User: The target is the nucleotidyltransferase domain-containing protein from Cupriavidus necator.

Target sequence: MPSEMTIEHASQVVAAWASEYPAIRQVWVFGSRVRGNARPHSDLDVAVALGENAFLEGSLFEDDLFWLALQSSLPMTLDLQWYFGPTETPILHRALLDCSISVYRTSVGTQ

Starting binder: NAQFAPERERLLRLQAELAEMKARGESSREAEQRYREERRAYNKRLFRHMPRMFFAALRERARRQ

This is the structural model for those sequences.
């Protein structure tokens, strides 16, 4: 049973999911699974940064549905947070600086 | 954003309290759960505010013309 998905595999699942949403600018994984001290039941900590055109994606503003779509692809509990920069999300900002992996960055709107 | 400053300050206090408990070798499942709930609620309110932040930026650009 896939209750023991590696961080590498989980990162691939997250990246594939993120690629379906043009509004997503960047995604990180962080927390105990990246630090290497996760327990089998530890959450997968995910941070998502949205681009300026995110409000054009109506379905994305229903974060419960957005979260559930990714959760259904993962065997562990997902803990997803929206990253709004160091001023609005200072705790998350420090966590990402401390120990995180950038697993997805959009090419849309940057090229 | 100033309107979210009180909630942000409360989260920082809760995090500091959890850090102090950890430094003393203590833990509280209740305190950790409370912090997570407050964090999620704050994050969701910021997410819902995102469209207004965009319109505010558009108004600022128009005002400077």
């Amino acid at each position: 049973m896939p209750s023991e998905m590696t961080i590498e595999h989980a990162s691939q699942v997250v990246a594939a999911w993120a690629s379906e949403y043009p509004a997503i600018r960047q995604v990180w994984v962080f927390g105990s699974r990246v630090r290497g001290n996760a327990r089998p039941h530890s959450d997968l900590d995910v941070a998502v940064a949205l681009g300026e055109n995110a409000f054009l994606e109506g379905s994305l503003f229903e974060d419960d549905l957005f979260w559930l779509a990714l959760q259904s692809s993962l065997p562990m509990t997902l803990d997803l947070q929206w990253y709004f920069g160091p001023t609005e999300t200072p705790i998350l900002h420090r966590a990402l600086l401390d120990c995180s992996i950038s697993v997805y960055r959009t090419s849309v709107g940057t090229q | 954003n100033a309107q979210f400053a009180p909630e942000r300050e409360r989260l920082l206090r809760l995090q500091a309290e959890l850090a102090e408990m950890k430094a003393r070798g203590e833990s509280s499942r209740e305190a950790e759960q409370r912090y997570r709930e407050e964090r999620r609620a704050y994050n969701k309110r910021l997410f819902r505010h995102m469209p207004r932040m965009f319109f505010a930026a558009l108004r600022e650009r128009a005002r400077r013309q």

Model: Every structure and binding effect discussed here is computed rather than measured.

User: Is L12K/Q15F/Y35M likely to make the binder stickier toward the target?

Model: No, likely far less sticky. In the starting design, our template, L12 and Q15 on the first helix and Y35 on the second all rest against the target's I91. The mutant has no reliable bound model. Putting charge and reshaped side chains around that nonpolar residue may spoil the fit, but no replacement can be blamed individually.

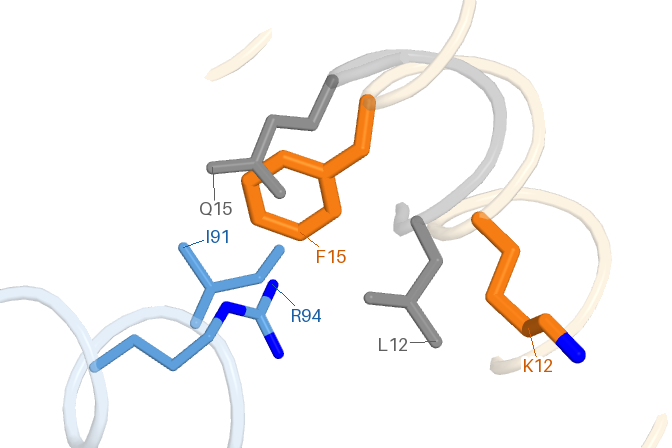
Q15F and L12K overlaid on the template's pose near the target's I91 and R94, with old side chains gray, new ones orange and target residues blue. Only one of the repeated predictions is pictured each time, with dashes for its possible hydrogen bonds; the text follows the consensus of the predictions, so the two can differ.

User: Is L46M bad news for binding?

Model: Yes, the prediction is very bad news. L46, on the binder's second helix, lies against the target's F84 and E88, and with methionine no convincing complex emerges. Both side chains are hydrophobic, so the site may prefer leucine's compact, branched shape to a longer, more flexible chain.

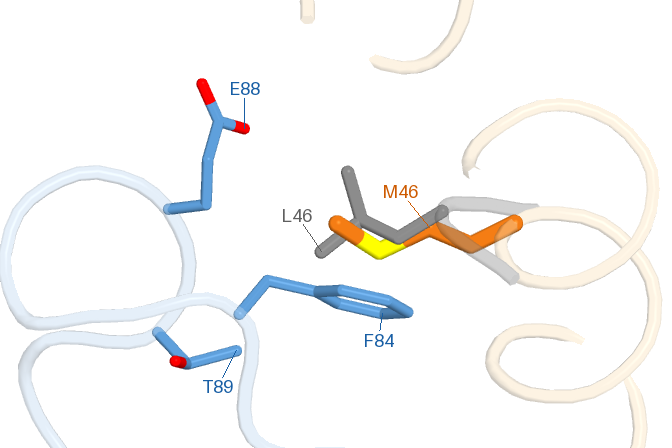
L46M beside the target's F84, E88 and T89.

User: Judge Q15M/R40H/K44R: does binding to the target drop?

Model: Yes, predicted binding drops sharply. In the template, Q15 touches the target's I91, R40 forms a salt bridge with its D79, and K44 grazes its D64. The mutant cannot be placed with confidence. Histidine is shorter than arginine and mostly neutral, so losing the bridge is a plausible cause, though the other replacements could contribute.

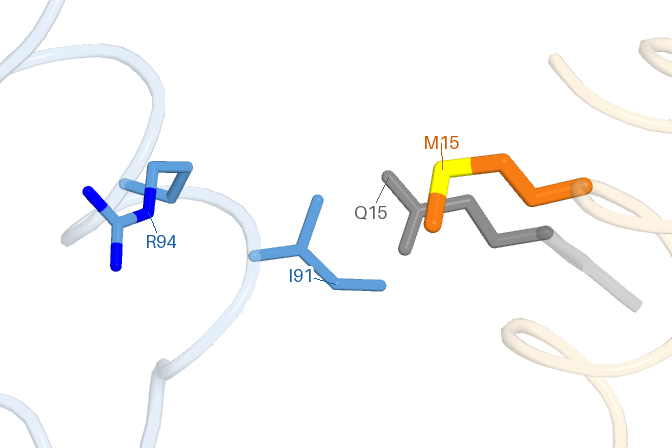
Q15M near the target's I91 and R94.

User: Should R8I/L12K/L46R make the binder stickier?

Model: No, it is expected to be much less sticky, and its position on the target is uncertain. The binder's R8 pairs with the target's E88, hydrogen bonds to the T87 backbone and leans on P90. Isoleucine cannot make those polar bonds. Meanwhile, the binder's leucines against target I91 and F84 both become charged. Any of these changes could be responsible.

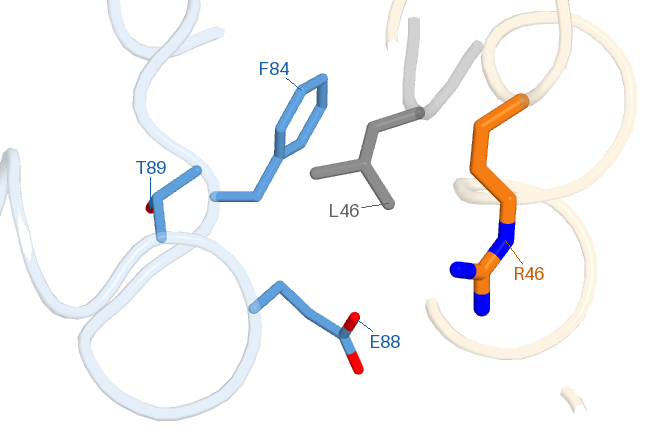
L46R overlaid on the template's pose, with the target's F84, E88 and T89.

User: Does N43D spell bad news for binding?

Model: Yes, the model points to a severe loss. N43, on the binder's second helix, sits against the target's strand residues Q81 and W82 and hydrogen bonds to the W82 backbone. The mutant yields no dependable pose. Aspartate has nearly the same shape, but it lacks the amide's hydrogen bond donor and brings negative charge to an acidic surface, which may explain the loss.

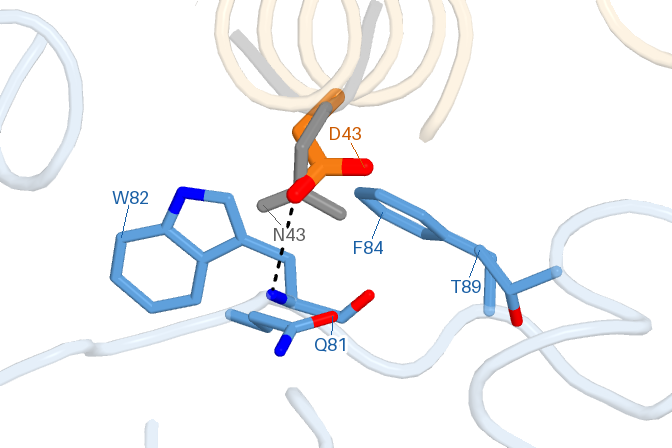
N43D with the target's Q81, W82, F84 and T89.

User: Judge K44S: does binding drop?

Model: Yes, computed binding drops steeply, with no trustworthy bound arrangement. The binder's K44 only brushes the target's D64, so the contacts do not explain an effect this large. Its positive charge may help at a distance, and serine is also less inclined to form a helix.

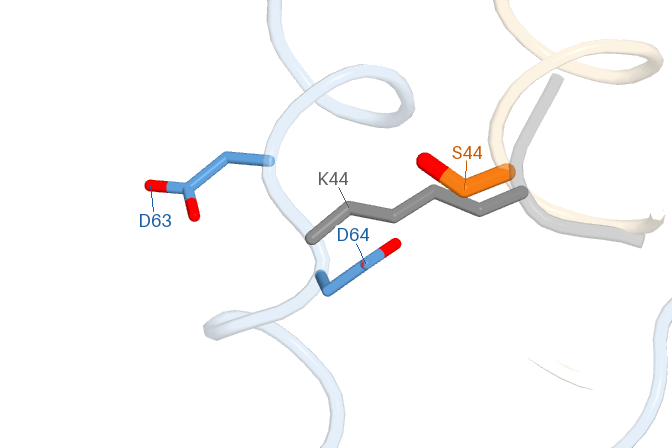
K44S near the target's D63 and D64.

User: Is Q15E likely to make the binder stickier?

Model: Yes, likely stickier, and this mutant becomes the template. On the binder's first helix, glutamate rests against the target's I91 just as glutamine does. The replacement adds negative charge while keeping roughly the same size, but the unchanged contact does not reveal why that helps.

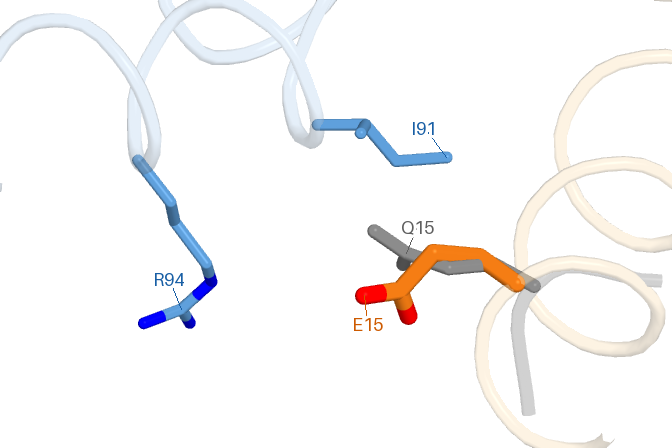
Q15E near the target's I91 and R94.

User: Is K44V bad news for binding?

Model: Yes, it is predicted to be bad news, so the Q15E template stands. There, K44 lightly touches the target's D63, whereas valine makes no lasting contact. A salt bridge between the binder's R61 and the target's E52 also disappears. Like serine, valine removes a positive charge and suits a helix less well than lysine, so either factor could underlie both results.

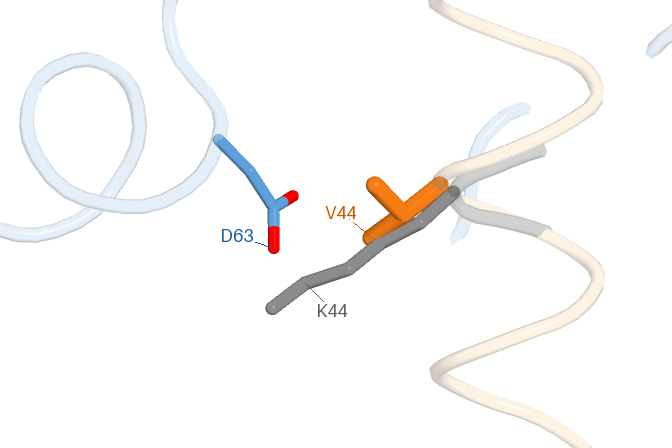
K44V beside the target's D63.

User: Judge R8Y/Y35I/N43T: does the hold on the target weaken?

Model: Yes, the modelled hold weakens greatly. In the template, R8 bridges to the target's E88 and contacts P90, Y35 skims I91, and N43 bonds to the W82 backbone. No credible complex is found for the mutant. Tyrosine cannot form the salt bridge, and threonine may be too short to reach the strand, but their effects cannot be separated from that of Y35I.

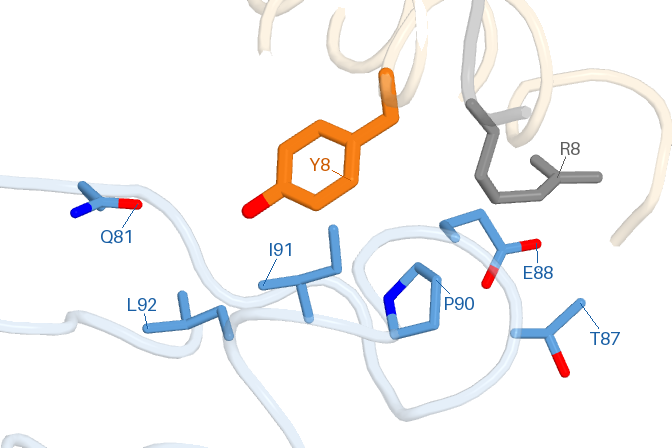
R8Y with the target's Q81, T87, E88, P90, I91 and L92.

User: Would L11W/L46H/M50F make the binder stickier?

Model: No, likely far less sticky, with no well-defined pose. The binder's L11 contacts the target's I91, L46 meets its F84 and E88, and M50 nestles among its L50, F55 and F84. Each replacement puts a rigid ring into a mostly nonpolar contact, so crowding is one possibility. The polarity of histidine is another.

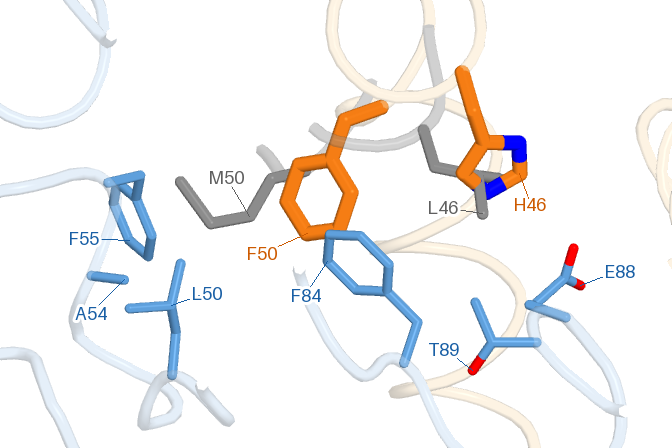
M50F and L46H overlaid on the template's pose, with the target's L50, A54, F55, F84, E88 and T89.

User: Is R8T/E38M/P51K bad news for binding?

Model: No, the prediction is very good news, and this is the new template. P51, on the binder's second helix, lies against the target's F55 and F61. Lysine keeps the F55 contact and adds a hydrogen bond to the target's G58 backbone and a salt bridge to E62. Its hydrocarbon stem and charged tip seem well matched to an aromatic patch with an acidic rim. T8 gives up arginine's bridge and only grazes the target's E88, while binder position 38 has no persistent contact before or after.

The binder also shifts. Its N1 and Y42 lose their hydrogen bonds to the target's E88, and its L12 leaves I91. Its E15 now touches the target's T89 and hydrogen bonds to the backbone of I91 and L92. K51 looks important, but this mutant alone cannot apportion the credit.

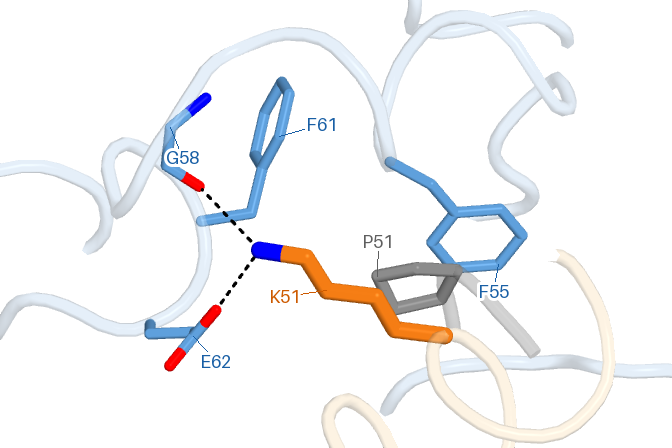
P51K with the target's F55, G58, F61 and E62.

User: Judge N43H: does binding drop?

Model: No, predicted binding holds steady, and the template keeps N43. In the shifted pose, that asparagine bonds to the target's L80 backbone and touches W82, to which its own backbone also bonds. Histidine preserves these interactions, adding contact with L80 and another hydrogen bond to W82. Elsewhere, the binder's R39 and L46 gain contacts with the target's Q81 and W82, while its R48 no longer lies against E62. Unlike aspartate, histidine can donate a hydrogen bond, which may be why it is tolerated.

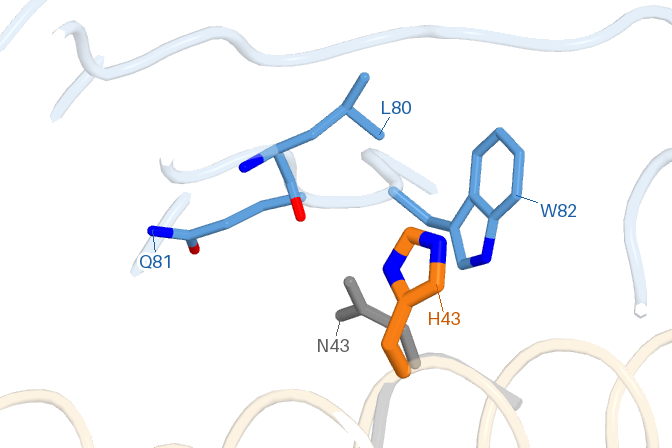
N43H beside the target's L80, Q81 and W82.

User: Is T8R/Y35F/R39K likely to make the binder stickier?

Model: No, likely less sticky, so it is not kept. R8 regains its bonds to the target's T87 and E88. However, Y35 in this template hydrogen bonds to the target's D79, and phenylalanine, lacking the hydroxyl, loses touch. K39 retains arginine's bridge to target D79 and adds one to D43, but leaves Q81. The binder's K22 loses its own bridge to that D43, and its N43 loses the backbone bond to W82. These losses may outweigh the gains, though no replacement is tested alone.

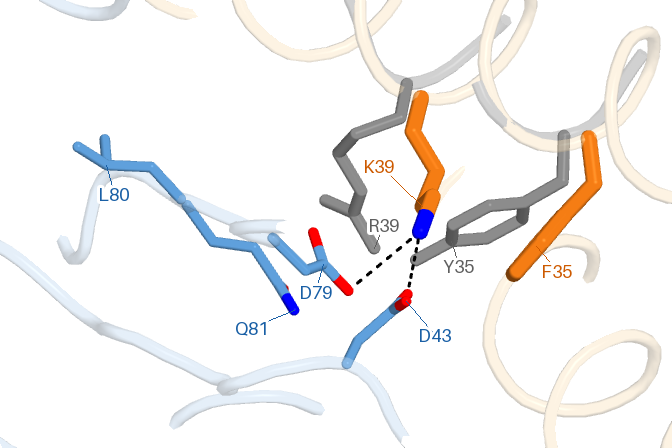
R39K and Y35F with the target's D43, D79, L80 and Q81.

User: Is K51P bad news for binding?

Model: Yes, the computed loss is large, and no reliable pose remains. Proline cannot reproduce the lysine's bonds to the target's G58 and E62, and it can bend a helix. This isolates K51 as important to the current template. Earlier templates do dock with proline here, so the dependence probably comes with the other replacements and the shifted pose.

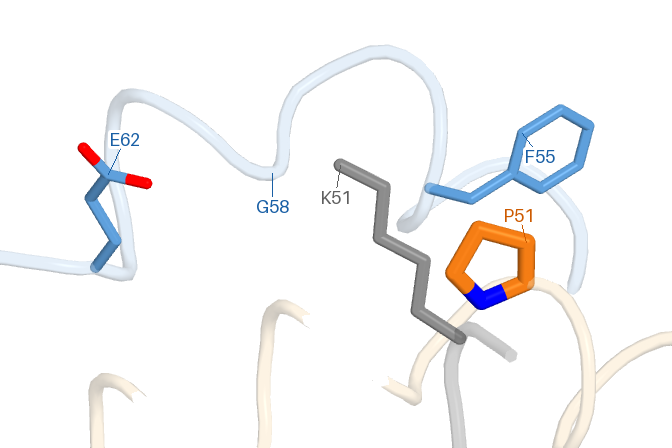
K51P near the target's F55, G58 and E62.

User: Judge F47Y: does binding to the target drop?

Model: No, it is expected to hold steady, and F47 stays. This ring on the binder's second helix sits among the target's L50, A54, F55, F61, E62 and W82. Tyrosine keeps nearly all of that packing and meets A54 through a hydrogen bond to its backbone. The new bond may only repay the cost of taking a hydroxyl out of water.

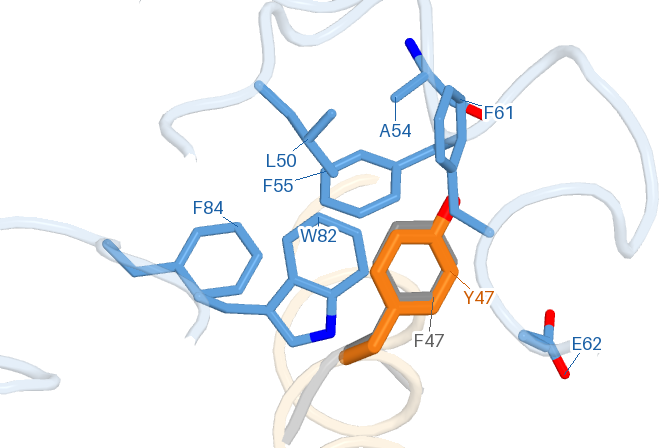
F47Y among the target's L50, A54, F55, F61, E62, W82 and F84.

User: Should F54K make the binder stickier?

Model: No, binding is likely about unchanged, so the template remains. The binder's F54 rests on the target's E52 and F55. Lysine keeps both contacts and adds a salt bridge to E52, but the binder's F47 loses contact with target W82, and its K51 loses the bond to G58. The gains and losses appear to cancel.

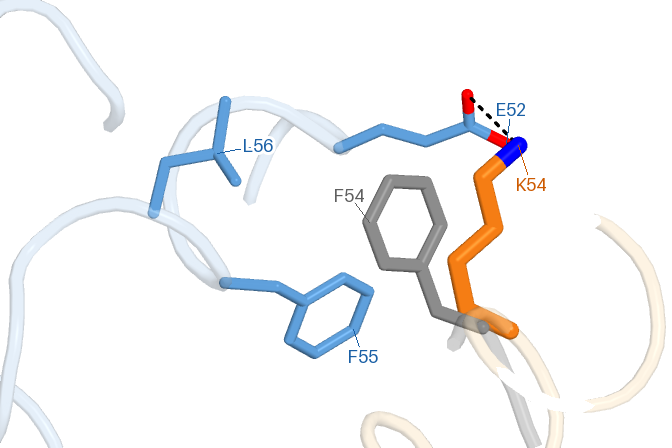
F54K beside the target's E52, F55 and L56.

User: Which design is best overall, and what does this target want from a binder?

Model: The best carries R8T/Q15E/E38M/P51K. It has a confidently modelled interface and is predicted to bind far better than the start.

Final binder: NAQFAPETERLLRLEAELAEMKARGESSREAEQRYREMRRAYNKRLFRHMKRMFFAALRERARRQ

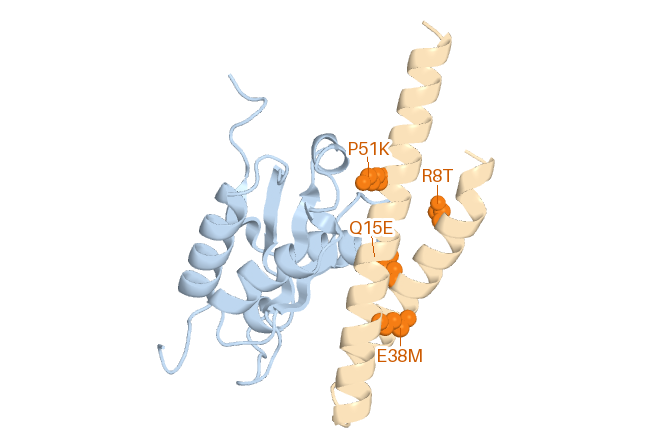
The whole final complex, with the target pale blue, the binder pale orange and side chains that differ from the start as orange spheres.

The predictions favor a hydrophobic center bordered by positive charge. The binder's L46, F47, M50, F54 and F55 cover the nonpolar surface around the target's F55, F61, W82 and F84. Leucine is preferred at binder position 46, while 47 accepts phenylalanine or tyrosine, and 54 accepts phenylalanine or lysine. Around that center, the binder's K22, R36 and R39 pair with the acidic cluster of target D43, D45 and D79, its K44 with D64, and its R48 and K51 with E62.

Specific hydrogen bonds complete the modelled interface. Glutamate at binder position 15 meets the backbone of target I91 and L92, tyrosine at 35 reaches D79, and asparagine or histidine at 43 engages the strand at L80 and W82.

The predictions argue against aspartate at binder position 43, methionine at 46, serine or valine at 44, and a return to proline at 51. They also caution against judging a replacement by its new bonds alone, since extra bonds at positions 43, 47 and 54 bring no clear gain in computed binding.